# Side-chain swaps in a minibinder against a glomulin-like protein

The binder covered a mostly helical surface of a glomulin-like protein from placental mammals. That surface included the start of the target chain, a tryptophan, several glutamates and a group of leucines beside a tyrosine.

Target sequence: IIVRNMGWNLVGPVVRCLLWNDKKDNKRKDYFLMLELLVKLCNPKELLLGLLELIEEPSGKQISQIILLLLQPLQTVIQKLHNNKAYSVGLALSTLWNQLSLLPVPYTKEQIQTDEYGLCQCCKALMDFTKPFVEEVIDAKERSLENEKLRDELLKFFFKSLKYPLLTAQFLEQPEEAGNDPLRCFASEII

Starting binder, 93 residues in four helices: SEEERYSKAVAELYNAGDDSEEVEEFRKSIEAKGFSEERQKRIMDLDEEGYDINSQIAGLLGRKSPASKARKAELRRQRAAVFAEQMALINSN

Modelled complex:
């Protein structure tokens, strides 16, 4: 039986188990499976709110761990929300940015390489998170209202990131095998 | 404000659409369990209460004031209690 708020109530305990257990624990695979099942079976509106609530709660070093764990589930849930996708992306990016901005910014090459608080890793993961939405905006031949809203939300996010040179550099650094990079094209239009 | 705009958008998303088909499917699944009418009614009342609590939390997501954070924490406690009672009613004999 699937209760409307089951996903929201259960995703917290499952994520806590993933964060709490030793990486050597064989049960970690079971918790990942549980998370995948919640995303697959539960109401996507409930999971969106539950995932965002989990992202909003942590402080300190947990911020990066939570973000890295939840970005893929969050992207998947938003793709299931065919209506209001633009606002869902905007809310997700705003929530993620607010939490990432609490982390110490590395200044030196050694601090960047160490990535003690996970900021650099999270920024890269955030670029990956935005990629399918950027592709939707770029690939659209006609300007729909939803596409324009999505473009606006992505632009707001990228403008916020330009205030941080470290994050700006990460947005502009892409693998060489990605010759046609929609994120880089989108960013150059901003600049 | 940006906080207010995103809180409003979240609440609109959560309250958008008609969930009546999902609620009716849930009601039928509870009826099929053979619970008493009183137990079925309580389970359905808790479903409605849980939805109302989630709608209020949705309106507060992204808000950073101490008052908003305290209100969200109280709503989360209420939501957990509703869910625990509902699960007990569904899973007990």
């Amino acid at each position: 039986i699937i209760v409307r708020n089951m996903g929201w109530n259960l995703v917290g305990p499952v994520v806590r188990c993933l964060l709490w257990n030793d990486k050597k624990d064989n049960k970690r695979k079971d918790y990942f499976l549980m998370l995948e099942l919640l995303v697959k079976l539960c109401n996507p509106k409930e999971l969106l709110l539950g995932l965002l609530e989990l992202i909003e709660e942590p402080s300190g070093k947990q911020i990066s761990q939570i973000i890295l764990l939840l970005l893929q589930p969050l992207q998947t849930v938003i793709q299931k929300l065919h209506n209001n996708k633009a606002y869902s992306v905007g809310l997700a990016l705003s929530t993620l940015w607010n939490q990432l901005s609490l982390l110490p910014v590395p200044y030196t090459k050694e601090q960047i390489q160490t990535d003690e608080y996970g900021l650099c890793q999270c920024c890269k993961a955030l670029m990956d998170f935005t990629k399918p939405f950027v592709e939707e905006v770029i690939d659209a031949k006609e300007r729909s209202l939803e596409n324009e809203k999505l473009r606006d939300e992505l632009l707001k996010f990228f403008f916020k990131s330009l205030k941080y040179p470290l994050l700006t550099a990460q947005f502009l650094e892409q693998p060489e095998e990605a010759g046609n990079d929609p994120l880089r094209c989108f960013a150059s239009e901003i600049i | 404000s940006e906080e207010e705009r995103y809180s409003k958008a979240v609440a609109e998303l959560y309250n958008a659409g008609d969930d009546s088909e999902e609620v009716e499917e849930f009601r039928k699944s509870i009826e099929a369990k053979g619970f008493s009418e009183e137990r079925q009614k309580r389970i359905m009342d808790l479903d409605e209460e849980g939805y109302d609590i989630n709608s209020q939390i949705a309106g507060l997501l992204g808000r950073k004031s101490p008052a908003s954070k305290a209100r969200k924490a109280e709503l989360r406690r209420q939501r957990a209690a509703v869910f625990a009672e509902q699960m007990a009613l569904i899973n007990s004999n």

All structures and outcomes here were computed, and none was measured. Each trial applied one or more swaps to the incumbent, the best binder so far.

## Trial 1: Asn54Met/Met87Phe

Binder Asn54, in helix 3, lay against target Trp8 and hydrogen-bonded to Glu46, while Met87, in helix 4, grazed target Val3 and Met6. The pair was predicted to be harmful. Met54 touched both of the asparagine's partners but made no hydrogen bond, and Phe87 found no lasting partner. The lost bond may have mattered, though neither swap was tested alone.

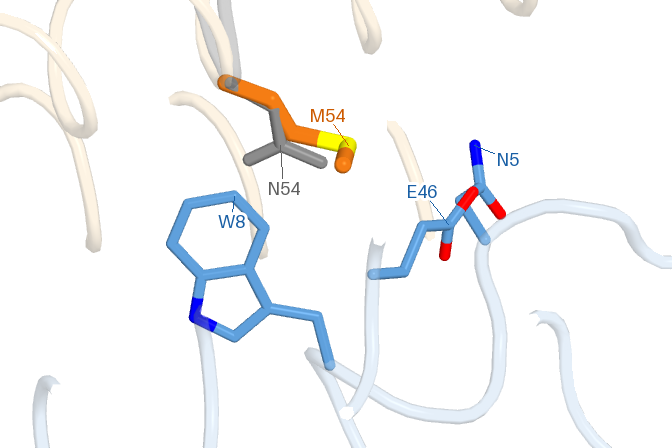
Asn54Met, with the old side chain in gray, the new one in orange, and target Asn5, Trp8 and Glu46 in blue. The close-ups each come from a single predicted structure, whose polar contacts are dashed; a bond that most other predictions lack is treated as absent in the text.

## Trial 2: Glu22Ala/Asn54Tyr/Gly62Ser

Binder Glu22, in helix 2, touched target Arg4 and hydrogen-bonded to Asn43. Asn54 met target Trp8 and Glu46, and the backbone of loop residue Gly62 bonded to target Glu56. This variant was a poorer predicted binder. It could not be placed reliably on the target, so contacts offered no explanation.

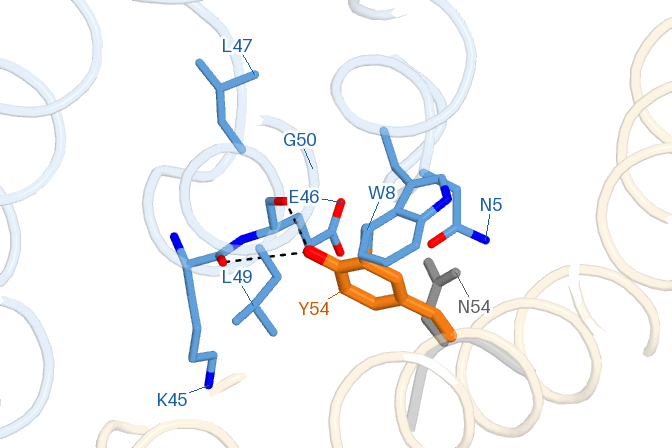
Asn54Tyr among target residues including Trp8, Lys45, Glu46 and Leu49.

## Trial 3: Arg79Ala

From helix 4, binder Arg79 reached target Trp8 and Asn9 and formed a salt bridge with Glu53. Shortening it was predicted to be harmless but brought no gain, so the incumbent stayed. Ala79 only brushed target Asn9, while binder Phe83 picked up target Met6. The bridge seemed dispensable, perhaps because water competes well for exposed charges.

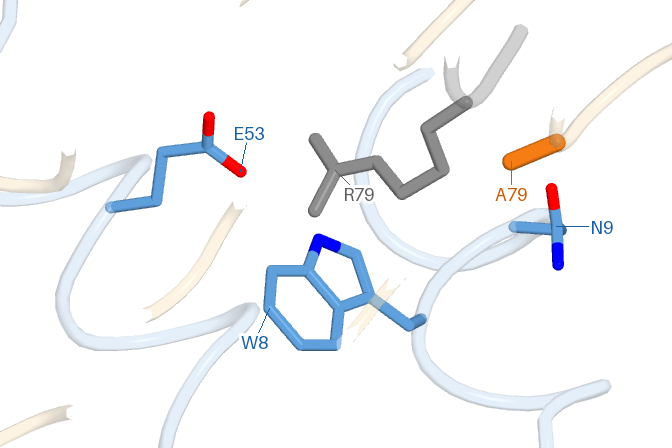
Arg79Ala with target Trp8, Asn9 and Glu53.

## Trial 4: Leu13Phe

Binder Leu13, in helix 1, rested against target Asn84. With phenylalanine there, the design was expected to be a stronger binder, and it became the incumbent. Phe13 kept that contact, added target Lys45, Leu48, Leu49, Tyr87 and Leu91, and made a backbone hydrogen bond with Lys45. The larger ring probably filled a mostly nonpolar pocket that leucine had left partly empty.

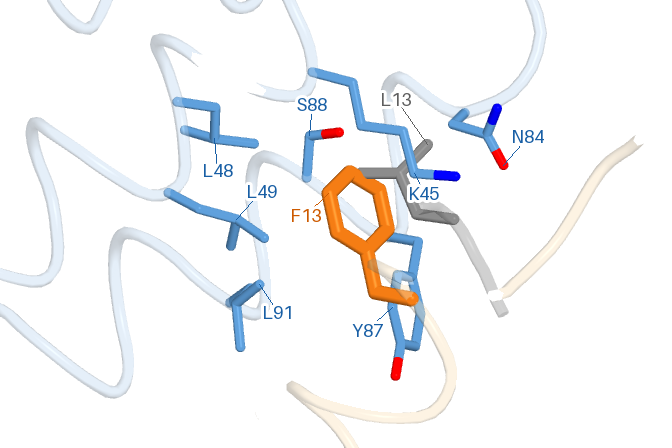
Leu13Phe with target Lys45, Leu48, Leu49, Asn84, Tyr87 and Leu91.

## Trial 5: Phe83His

In helix 4, binder Phe83 leaned on target Asn9 and Leu10. The predicted effect of histidine was negative. His83 hydrogen-bonded to Asn9 but lost Leu10, suggesting that the new bond did not repay the loss of nonpolar contact.

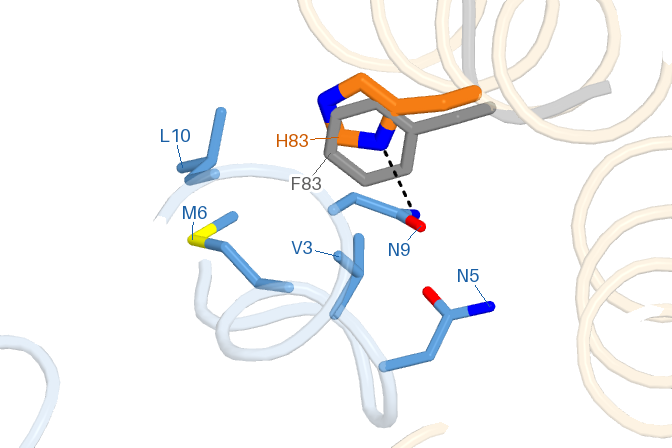
Phe83His near target Val3, Met6, Asn9 and Leu10.

## Trial 6: Val10Leu/Gln78Glu

Binder Val10, in helix 1, touched target Leu91, whereas Gln78, in helix 4, had no regular partner on the target. The swaps were expected to help, and both were carried forward. Leu10 spanned target Leu49 and Leu91, and Glu78 stayed out of contact. Elsewhere, binder Asp19 gained a salt bridge to target Lys45. Fuller coverage of the leucines was a plausible cause, although Val10Leu was not isolated.

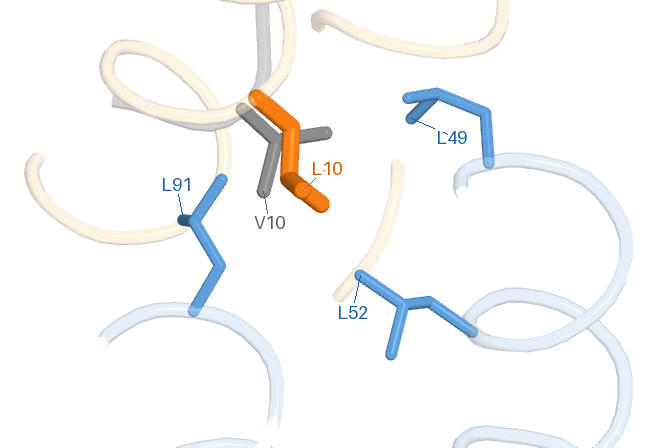
Val10Leu with target Leu49, Leu52 and Leu91.

## Trial 7: Ser7Gly/Lys33Met/Ser65Asp

Binder Lys33, in helix 2, lay against target Ile1. Neither Ser7, in helix 1, nor Ser65, in a loop, engaged the target consistently. Together the swaps were expected to hurt. Met33 kept Ile1 and the other two remained unengaged, while binder Gln86 and Met87 lost target Val3 and Met6, respectively. These contacts did not single out a cause.

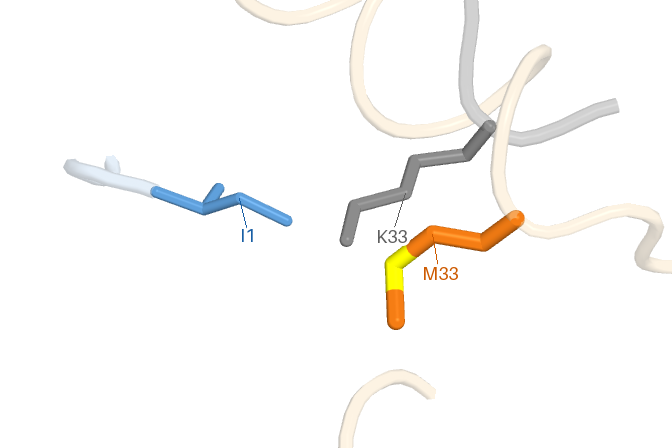
Lys33Met beside target Ile1.

## Trial 8: Phe13Val

Binder Phe13 sat among target Lys45, Leu48, Leu49, Asn84, Tyr87 and Leu91. Valine made the design a far poorer predicted binder. Val13 reached only Tyr87, and the backbone hydrogen bond between binder Ala9 and that tyrosine disappeared. The predicted order here, phenylalanine over leucine and valine, fitted a pocket that needed a large side chain.

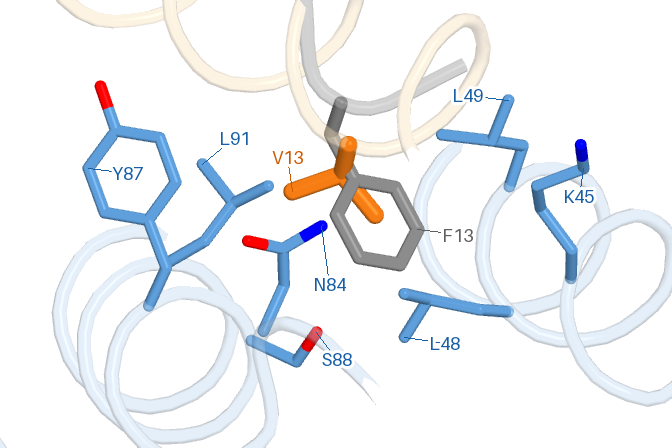
Phe13Val with target Lys45, Leu48, Leu49, Asn84, Tyr87 and Leu91.

## Trial 9: Lys33Glu/Asp47Leu

Binder Lys33 touched target Ile1, and Asp47, in helix 3, held target Arg4 in a salt bridge. The predicted effect was strongly negative. Glu33 let go of Ile1, Leu47 merely skimmed target Asn5, and the binder shifted on the target. Removing a countercharge for Arg4 was a likely cost, but it could not be separated from the change at position 33.

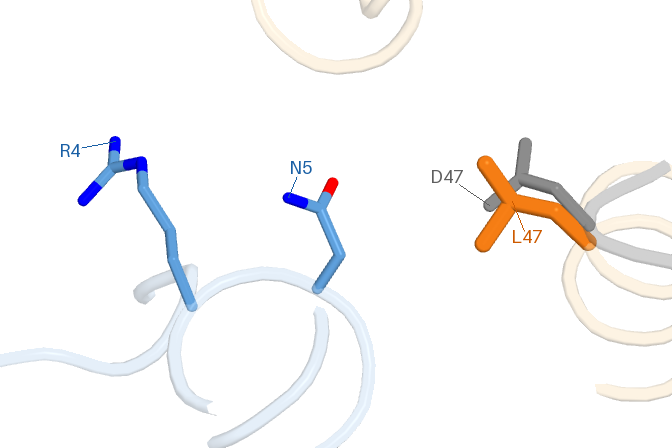
Asp47Leu with target Arg4 and Asn5.

## Trial 10: Phe13Leu/Arg76Lys/Met87Leu

Binder Phe13 occupied the leucine-lined pocket. In helix 4, Arg76 formed salt bridges with target Glu53 and Glu57, and Met87 contacted target Val3 and Met6. The variant was expected to be a weaker binder. Leu13 lost target Lys45 and Leu49, Lys76 kept only the Glu53 bridge, and Leu87 fell out of contact. Given trial 4, the return to leucine at position 13 probably contributed.

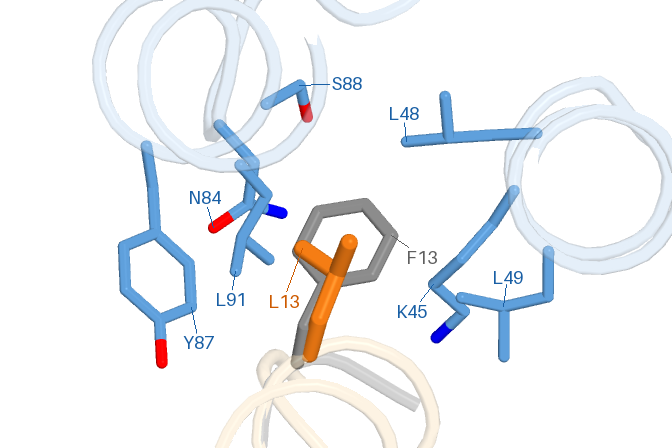
Phe13Leu with target Lys45, Leu48, Leu49, Asn84, Tyr87 and Leu91.

## Trial 11: Glu22Leu/Ala32Glu/Lys33Met

All three positions lay in binder helix 2. Glu22 touched target Arg4 and hydrogen-bonded to Asn43, Ala32 had no persistent contact, and Lys33 met target Ile1. The combination was predicted to be helpful and became the incumbent. Leu22 rested on Asn43 without the hydrogen bond or the Arg4 contact, and Glu32 stayed free. Met33 retained Ile1, now joined by binder Ser29. A less polar setting may have suited that isoleucine, but no single swap could be credited.

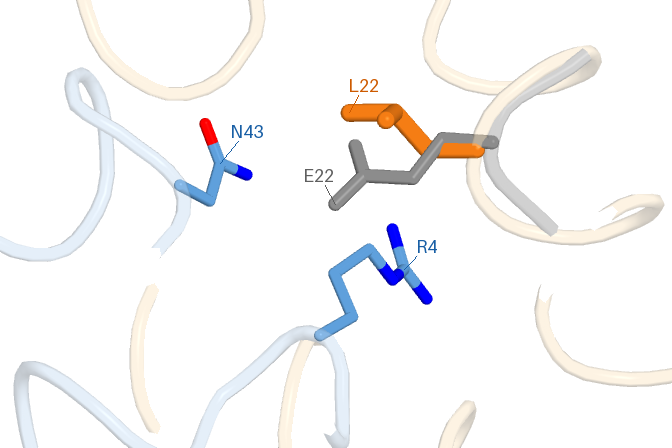
Glu22Leu with target Arg4 and Asn43.

## Trial 12: Tyr6Glu/Asp19Glu

Binder Tyr6, in helix 1, lay against target Thr95 and hydrogen-bonded to it. Asp19, in helix 2, paired with target Arg4 and Lys45. These swaps were expected to hurt badly. Glu19 preserved both salt bridges, but Glu6 lost Thr95, and binder Phe13 slipped away from target Leu49 and Leu91. Losing the tyrosine may have loosened helix 1, though a cost from the longer acid at position 19 remained possible.

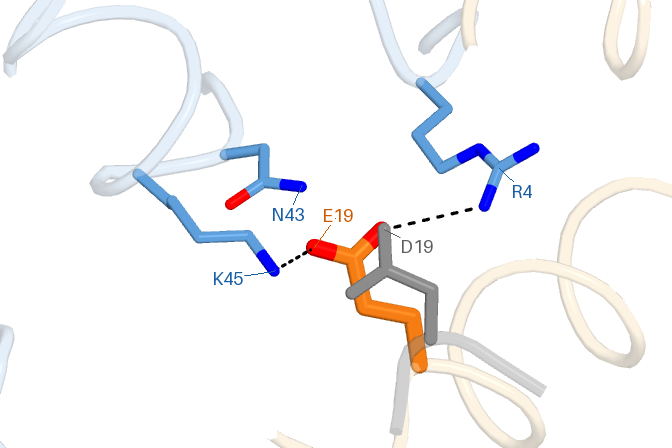
Asp19Glu with target Arg4, Asn43 and Lys45.

## Trial 13: Asn54Tyr/Ala58Ile

In helix 3, binder Asn54 contacted target Trp8 and Glu46, while Ala58 lightly met target Trp8 and Leu49. Enlarging both was predicted to be very harmful. No dependable bound arrangement emerged, as in the other trial containing Tyr54. Crowding near Trp8 was a reasonable guess, with no contacts to confirm it.

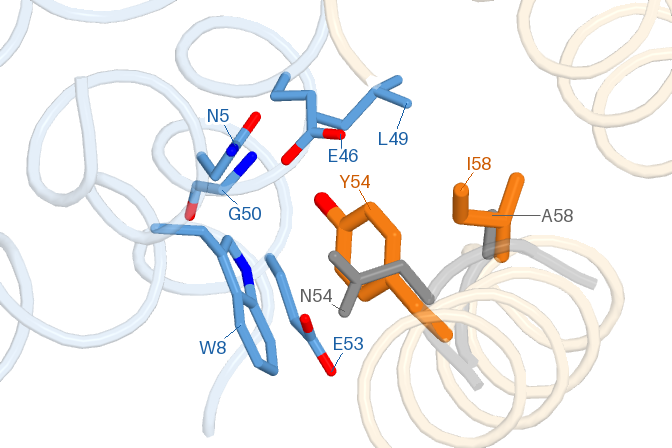
Asn54Tyr/Ala58Ile near target Trp8, Glu46, Leu49 and Glu53.

## Trial 14: Ser65Asp

Binder Ser65 sat in a loop without a stable partner on the target. Aspartate alone gave a poorer predicted binder. Asp65 had no partner either, so contacts did not explain the result. An altered loop shape or long-range repulsion from the target's glutamates might have been responsible.

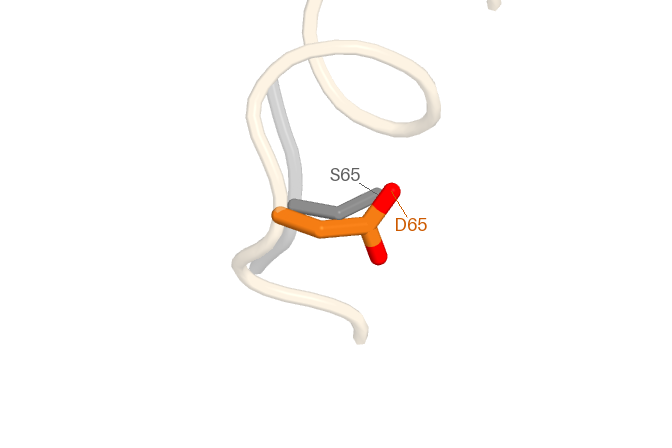
Ser65Asp, with no target residue near enough to be drawn.

## Trial 15: Ser7Gly

Binder Ser7, in helix 1, made no sustained contact with the target. The predicted effect of glycine was neutral, and the incumbent stayed. Gly7 was likewise unengaged. With trial 14, this pointed to Ser65Asp as the likelier liability in trial 7, although the incumbent had changed in between.

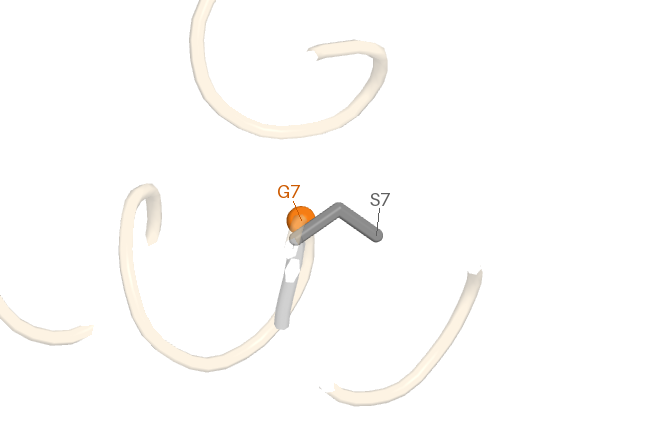
Ser7Gly, with no target residue within drawing range.

## The final design

The best design came from trial 11 and carried Val10Leu/Leu13Phe/Glu22Leu/Ala32Glu/Lys33Met/Gln78Glu. It was a far better predicted binder than the start, and its interface was modelled with confidence.

Final sequence: SEEERYSKALAEFYNAGDDSELVEEFRKSIEEMGFSEERQKRIMDLDEEGYDINSQIAGLLGRKSPASKARKAELRRERAAVFAEQMALINSN

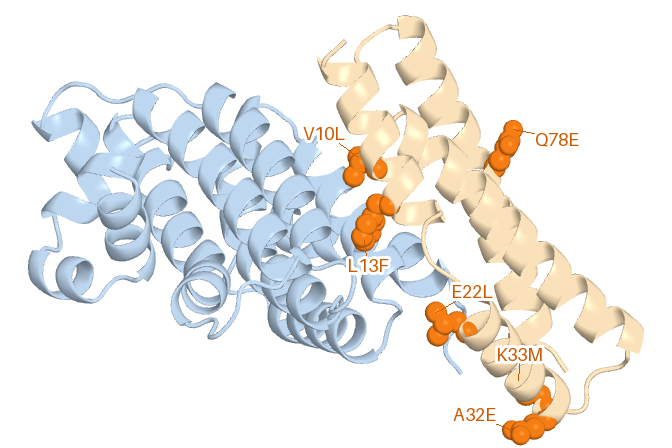
The final complex, with the target in pale blue, the binder in pale orange and the side chains that differ from the start as orange spheres.

## What this target wants from a binder

The predictions most clearly favored a large aromatic side chain at binder position 13, where phenylalanine met target Leu48, Leu49, Tyr87 and Leu91. They also preferred phenylalanine to histidine at position 83, against target Asn9 and Leu10.

Evidence from combined swaps was less direct. It favored leucine at binder position 10 over the target's leucines, tyrosine at 6 beside target Thr95, aspartate at 47 opposite target Arg4, and a compact hydrogen-bond donor at 54 for target Glu46. The best design also had nonpolar residues at 22 and 33, Asp19 paired with target Arg4 and Lys45, and Arg76 paired with target Glu53 and Glu57.

The predictions disfavored shrinking position 13 or placing aspartate at 65, along with combinations that added bulk at 54 and 58 or removed Tyr6 or Asp47. The side chains of binder Ser7 and Arg79 could each be trimmed with little predicted change, even though Arg79 formed a salt bridge.